# Shaping a nanobody against Rhythmically expressed gene 2 protein

The target was Rhythmically expressed gene 2 protein from Hymenoptera.

Target sequence: MINRIRPRLVTFDVTGTLLMTKLEENYIKIGSQHGLLIEPRKLARSFKNNFAQLSKEHPIYGKHTGLGWKNWWRMIVHNVFKEQHASVSTDTLDKIADSLISCYSTSKCWYKYPGTVDLLDSLQKKNIVLGVISNFDQRLESILEDIRIRQYFTFVLTSYDFGKEKPSLSIFEEALRLMQYHSEKEILPQEAMHIGDKLDNDYFGAKSAGWNALLIKHDNKLDASKVPREDVFKNLKELQRHFD

Starting nanobody, numbered sequentially rather than by an antibody scheme: EVQLVESGGGVVQPGGSLRLSCAASGFTLSNYIMHWVRQAPGKGPEWVSSIMGKRGKTLYADSVKGRFTISRDNSKNTLYLQMNSLRPEDTALYYCARTSYFPNDPSQLILVINYSSQGTLVTVSS

The predicted pose of the binder on its target:
Amino acid sequence: MINRIRPRLVTFDVTGTLLMTKLEENYIKIGSQHGLLIEPRKLARSFKNNFAQLSKEHPIYGKHTGLGWKNWWRMIVHNVFKEQHASVSTDTLDKIADSLISCYSTSKCWYKYPGTVDLLDSLQKKNIVLGVISNFDQRLESILEDIRIRQYFTFVLTSYDFGKEKPSLSIFEEALRLMQYHSEKEILPQEAMHIGDKLDNDYFGAKSAGWNALLIKHDNKLDASKVPREDVFKNLKELQRHFD
Amino acid sequence: EVQLVESGGGVVQPGGSLRLSCAASGFTLSNYIMHWVRQAPGKGPEWVSSIMGKRGKTLYADSVKGRFTISRDNSKNTLYLQMNSLRPEDTALYYCARTSYFPNDPSQLILVINYSSQGTLVTVSS
């Protein structure tokens, strides 16, 4: 604890770290508004499977295959609803997809974890530069604006904009390049810290890039036995105390 | 609602000067990366200049270095482009743009624009 260097840059993942969503609730609500009732456990499995499949076939939300992030998500929505409603019209699926894409572009489908604002405010008051590194499509900027935390971040780096994703070293190197525009003093990897909730993408990805890293396990769902205990936090309030 | 409204275009003789303005509403300019982009008749968009960070780090395309100056007035939430020593090849539609990311290759900037203005025409001719 005493030996820890205060970082000059702290970057955050968003989903599962600073913000959460209610996937099943949002899909069920919007589906029912268009006359489709869906079973939430089947939805959760279908979403997981389709997300994994599209991520393999069209990496980074379809950036490099030319599909594009909007069609990428439309395909997810179409597939998860068709798997429970085989006869549904394309028109109805398009309307549901447009509604979900719109909702997930705003604060209507996103929630802050307890302690998000207090943590960001505390770090900013310590003159730490804050940034975002997220495997995310182009909507992230507007989400952060609408939920009123965009102002804390000097930059928002998404895998879609950059064209490579965590845990690749190159996206962490890119964050240092962006930080360099905001400081005359050179920044070294050991002066940066990344905080996220994914073992491979966030913690080991950042460590492999020579950064410091901390892991957040909201609700103790993640197996973190491979991470030193001092690097694992169960909520953002504990994480904030780490910097005091 | 995010809006970018530009002004200051017009007709000027070679060697002349113009100052373009871009008033922003719905967001704070200094929290974003702001750019000037131009599009000459019959050509694709060309990045001209950027300003970023709270200190206002500036970058320029080689074609305009030493002649153009990007600046902003945070109290008026307004972006500026001072264009000096204008040449006929500077004739273009000029617009301001906002991004959250600045690509290492500026030719890819168009792909990451969040918002842009409609543009103001600058014509440099005798």

All structures and binding effects described here were computed, and none was measured.

## CDR3 and its target neighbours

Step 1 made the substitution Pro103Val in CDR3, the binder's third binding loop, and predicted binding was much weaker. The proline had only grazed target Arg177, yet with valine the complex could not be modelled reliably. Because proline restricts the backbone, its value may have lain in shaping the loop. The starting design was retained.

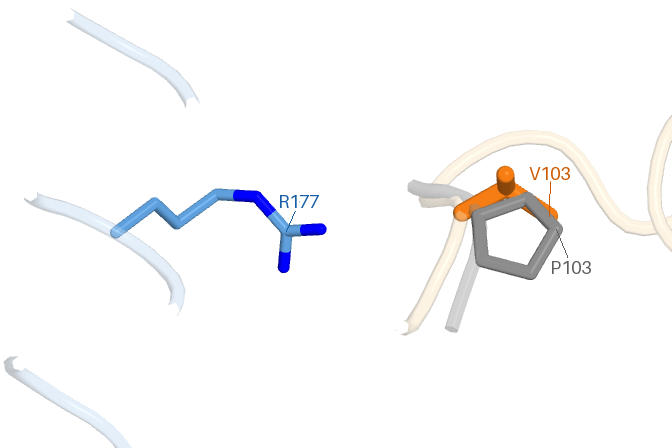
Pro103Val beside target Arg177, with the old side chain in gray, the new one in orange and the target in blue. Only one of the repeated predictions is pictured each time, with dashes for its possible hydrogen bonds; the text follows the consensus of the predictions, so the two can differ.

In step 2, Leu111Ile, farther along CDR3, was predicted to be harmful and was set aside. Leu111 had made a backbone hydrogen bond to target Gln138, whereas the variant had no dependable placement on the target. Isoleucine branches closer to the main chain than leucine, which may have disfavored the local backbone shape.

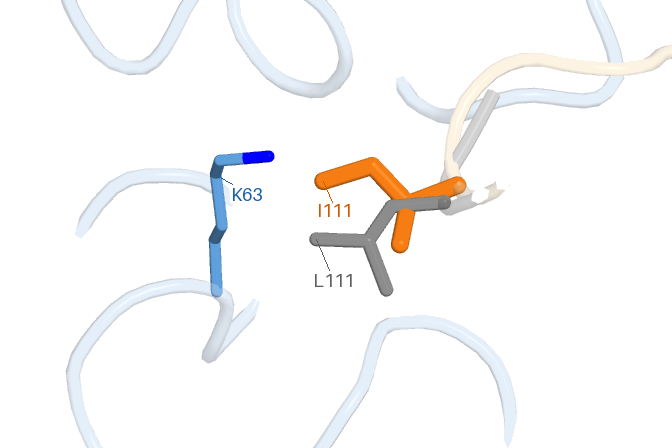
Leu111Ile shown with target Lys63.

Step 3 introduced Asn104Arg in the same loop and gave stronger predicted binding. Asparagine had rested against target Arg177. Arginine kept that contact, despite the like charges, and added a salt bridge to target Glu174. Binder Ser100 also gained a hydrogen bond between its backbone and that of target Val156. A longer, positive side chain plausibly suited this spot beside a glutamate, although the salt bridge itself need not have been the cause. This variant became the best design so far.

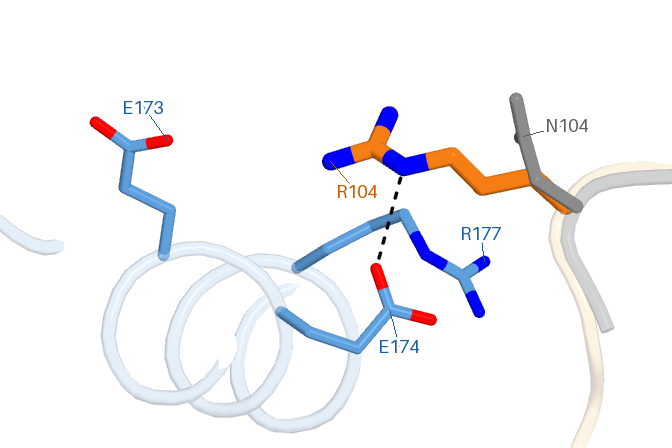
Asn104Arg with target Glu173, Glu174 and Arg177.

## CDR2 near target His182

Step 4 added Gly53Lys in CDR2 to that design, and predicted binding became far weaker. Glycine had made only marginal contact with target His182, and the lysine variant yielded no trustworthy bound structure. The loop may have needed glycine's backbone freedom, or lacked room for a long, charged side chain. Glycine stayed.

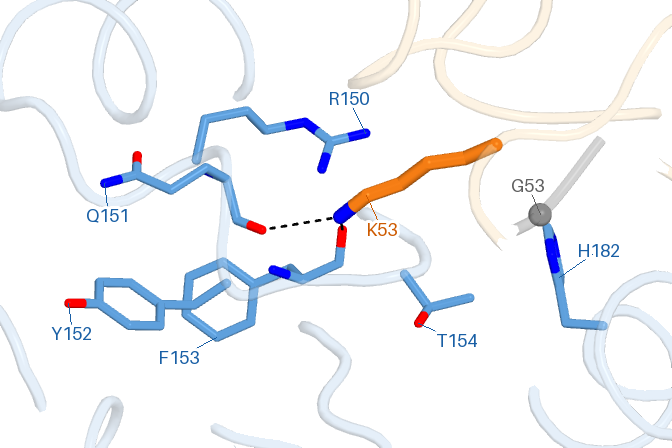
Gly53Lys with target residues Arg150 through Thr154 and His182.

## The first part of CDR3

Tyr101Arg, in step 5, was predicted to be very harmful. The binder's tyrosine had lain against target Leu157, Asp161, Glu174 and Leu178, with a hydrogen bond to Glu174. Arginine might seem a match for the acidic residues, but no convincing complex emerged. A positive charge apparently could not replace an aromatic ring beside the two leucines, and the substitution was dropped.

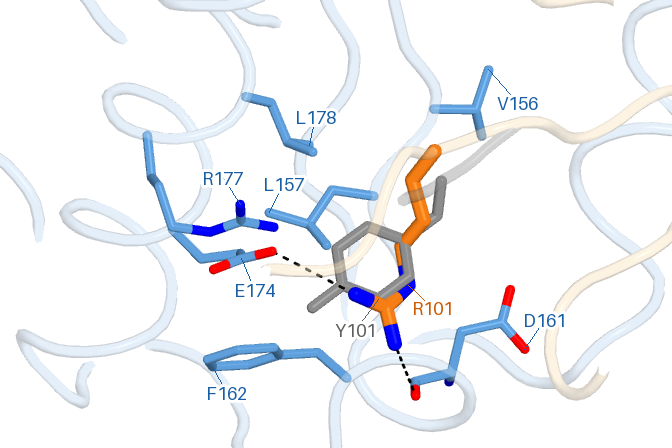
Tyr101Arg among target residues including Leu157, Asp161, Glu174 and Leu178.

Step 6 tried Tyr101Leu, which also left predicted binding much weaker than in the best design so far. Its binding geometry was too uncertain to read contacts from. Leucine preserved hydrophobicity but lacked the flat ring and the hydroxyl, suggesting that this partly nonpolar, partly acidic patch favored tyrosine's combination of the two. Tyr101 was kept.

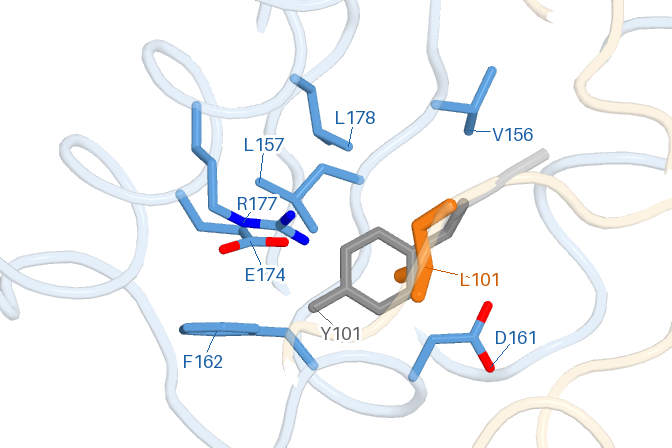
Tyr101Leu among target residues including Leu157, Phe162, Glu174 and Leu178.

In step 7, Arg98His at the base of CDR3 was predicted to be severely harmful. Arginine had formed salt bridges with target Glu141 and Glu145, and the histidine variant could not be positioned with confidence. Histidine is shorter and mostly uncharged at neutral pH, so it was probably a poor partner for this acidic pair. Arg98 remained.

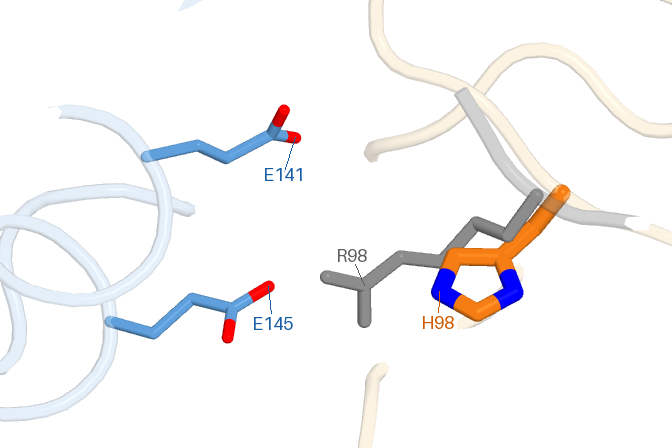
Arg98His with target Glu141 and Glu145.

## Around target Tyr181 and Arg177

Step 8 brought Met52Ile into CDR2, and predicted binding was stronger. Methionine had touched target Tyr181 and His182, while isoleucine touched only Tyr181. Binder Arg55 now settled against His182. Binder Ser100 came to lie against target Glu141 but lost its hydrogen bonds to that residue and to target Val156. A less flexible hydrophobic side chain may have suited the tyrosine ring, though this mix of gains and losses offered no clear explanation. Ile52 was carried forward with Arg104.

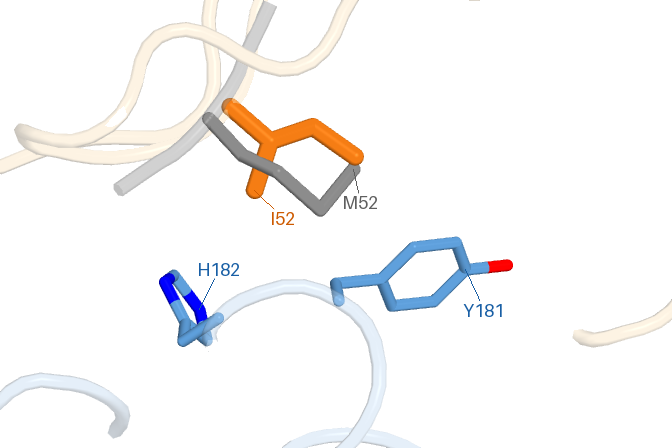
Met52Ile with target Tyr181 and His182.

With Phe102His in CDR3, step 9 produced weaker predicted binding. Both residues made a backbone hydrogen bond to target Arg177 and leaned on target Tyr181, but a salt bridge between binder Arg55 and target Glu184 disappeared in the variant. That loss, or poorer packing by the smaller, more polar ring, could have accounted for the result. Phenylalanine was retained.

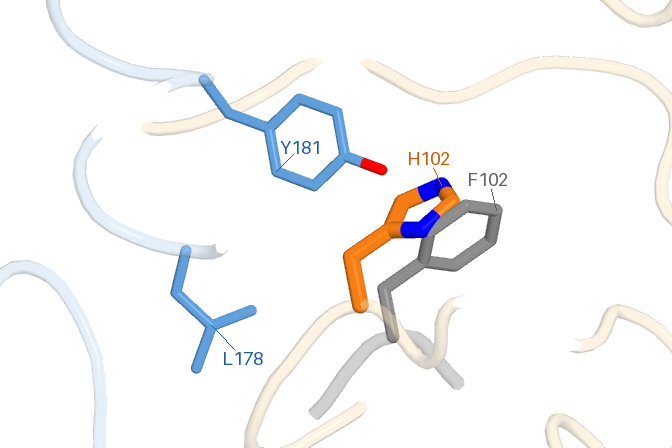
Phe102His with target Leu178 and Tyr181.

Step 10 tested Pro103Ala next door, a substitution predicted to be highly harmful. Proline's light touch on target Arg177 again gave way to an unreliable model of the complex. Since small alanine fared poorly too, valine's bulk was unlikely to be the whole explanation for step 1, and loss of the proline ring seemed the common cause. The best design so far was unchanged.

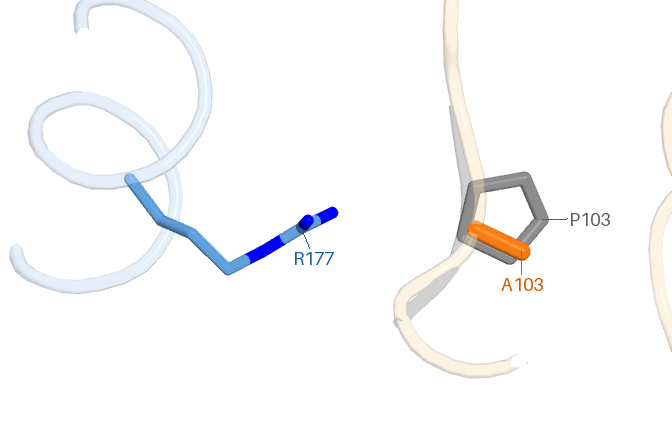
Pro103Ala beside target Arg177.

## CDR3 near target Asp161 and Glu174

In step 11, Val112Leu, late in CDR3, made predicted binding much stronger. Leucine sat against target Asp161, just as valine had. Elsewhere, binder Ser100 regained its hydrogen bond to target Glu141, and binder Lys57 lost its packing against target Tyr181. Leucine's extra reach may have seated the loop better, but the contacts did not explain so large a gain. Leu112 joined Ile52 and Arg104 in the best design so far.

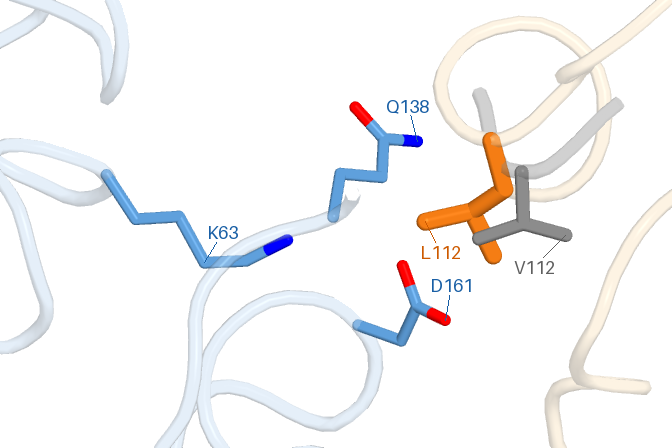
Val112Leu with target Lys63, Gln138 and Asp161.

Step 12, Arg104Lys, was predicted to be harmless but brought no clear benefit. Lysine still lay along target Arg177, though it lacked arginine's salt bridge to target Glu174 and its close approach to the charge of Arg177. Losing an attraction and a repulsion together may have balanced out. Either long, basic side chain appeared to serve, with or without the bridge, and arginine stayed.

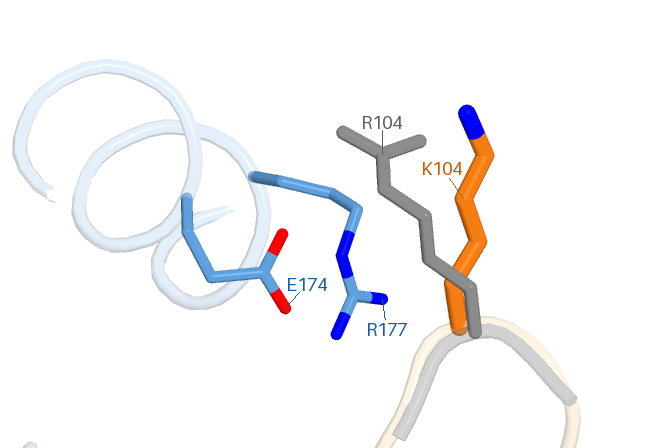
Arg104Lys with target Glu174 and Arg177.

Pro103Tyr followed in step 13, and predicted binding was far weaker. Where proline had brushed target Arg177, tyrosine made a hydrogen bond to the backbone of target Asp161. Binder Lys57 regained its packing against target Tyr181, while binder Leu59 lost its own. The new hydrogen bond apparently could not make up for proline's likely role in holding the loop, and the substitution was not kept.

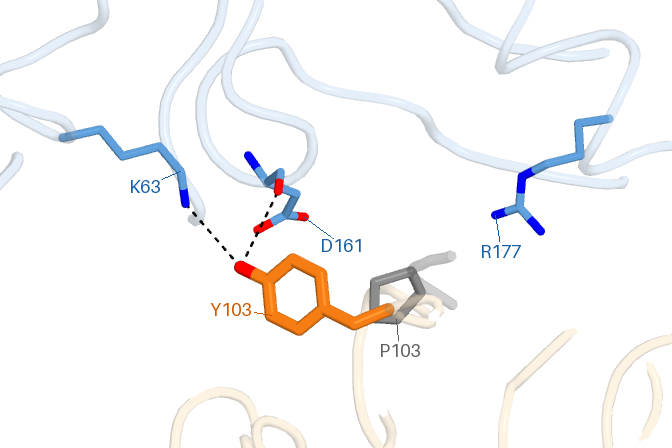
Pro103Tyr with target Lys63, Asp161 and Arg177.

## The CDR1 and CDR2 contacts

Step 14 placed Tyr32Phe in CDR1 and was predicted to be very harmful. Tyrosine had contacted target Glu141, Glu145 and Arg150 and formed a hydrogen bond to Glu145. Phenylalanine kept only the Arg150 contact. As the two side chains differ by just a hydroxyl, that group probably anchored the ring beside the acidic pair. Tyr32 was retained.

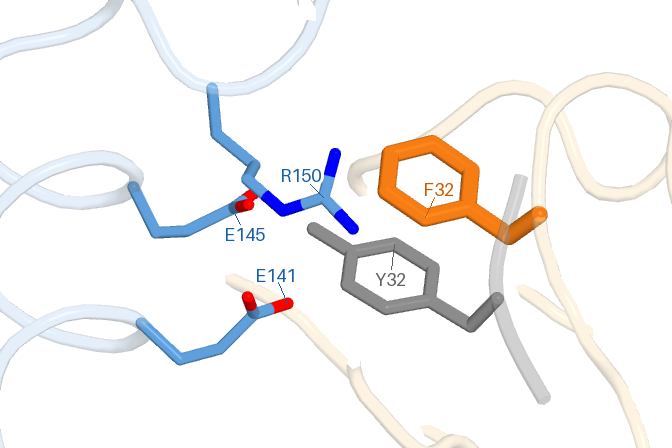
Tyr32Phe with target Glu141, Glu145 and Arg150.

In step 15, Lys57Tyr in CDR2 left predicted binding about the same. Lysine had scarcely reached target Tyr181, whereas the new tyrosine packed against it. The added contact brought no evident advantage, suggesting a peripheral position, and lysine stayed.

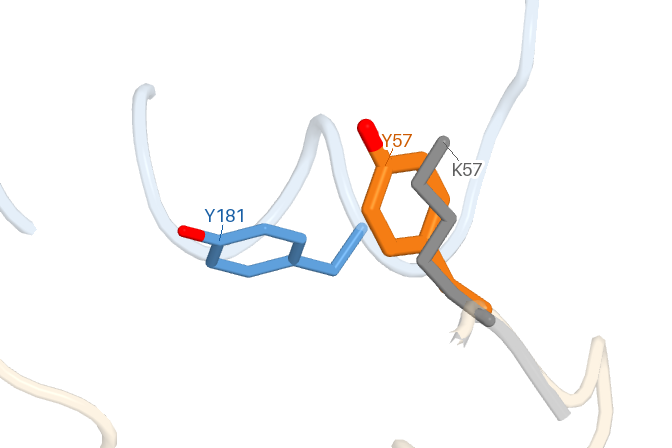
Lys57Tyr beside target Tyr181.

## The interface as a whole

The best design overall came from step 11 and carried Met52Ile, Asn104Arg and Val112Leu. Its predicted binding was much stronger than that of the starting nanobody, and its interface was modelled with confidence.

Final sequence: EVQLVESGGGVVQPGGSLRLSCAASGFTLSNYIMHWVRQAPGKGPEWVSSIIGKRGKTLYADSVKGRFTISRDNSKNTLYLQMNSLRPEDTALYYCARTSYFPRDPSQLILLINYSSQGTLVTVSS

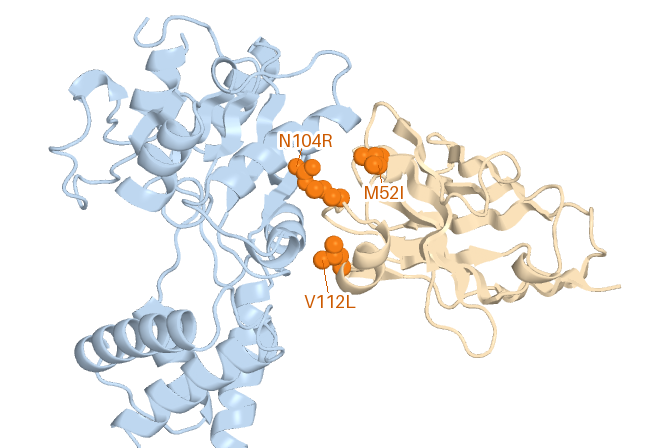
The final complex, with the target in pale blue, the binder in pale orange and the side chains from Met52Ile, Asn104Arg and Val112Leu as orange spheres.

The predictions favored a binder that met target Glu141 and Glu145 with the charge of Arg98 and the hydroxyl-bearing ring of Tyr32. They also favored tyrosine at binder position 101, where it could cover target Leu157, Phe162 and Leu178 while hydrogen bonding to Glu174. Against target Tyr181, the preferred binder residues were hydrophobic Ile52 and Phe102, while position 57 accepted lysine or tyrosine. Binder position 104 did best with a long, basic side chain near target Glu174, and position 112 with leucine rather than valine against target Asp161.

The substitutions to avoid, according to the predictions, were those that removed the binder's charge at 98, replaced its tyrosines at 32 or 101, or put histidine at 102. The same held for binder residues that probably supported loop shape: Gly53 and Pro103 were best left in place despite hardly touching the target, and Leu111 was preferred to isoleucine.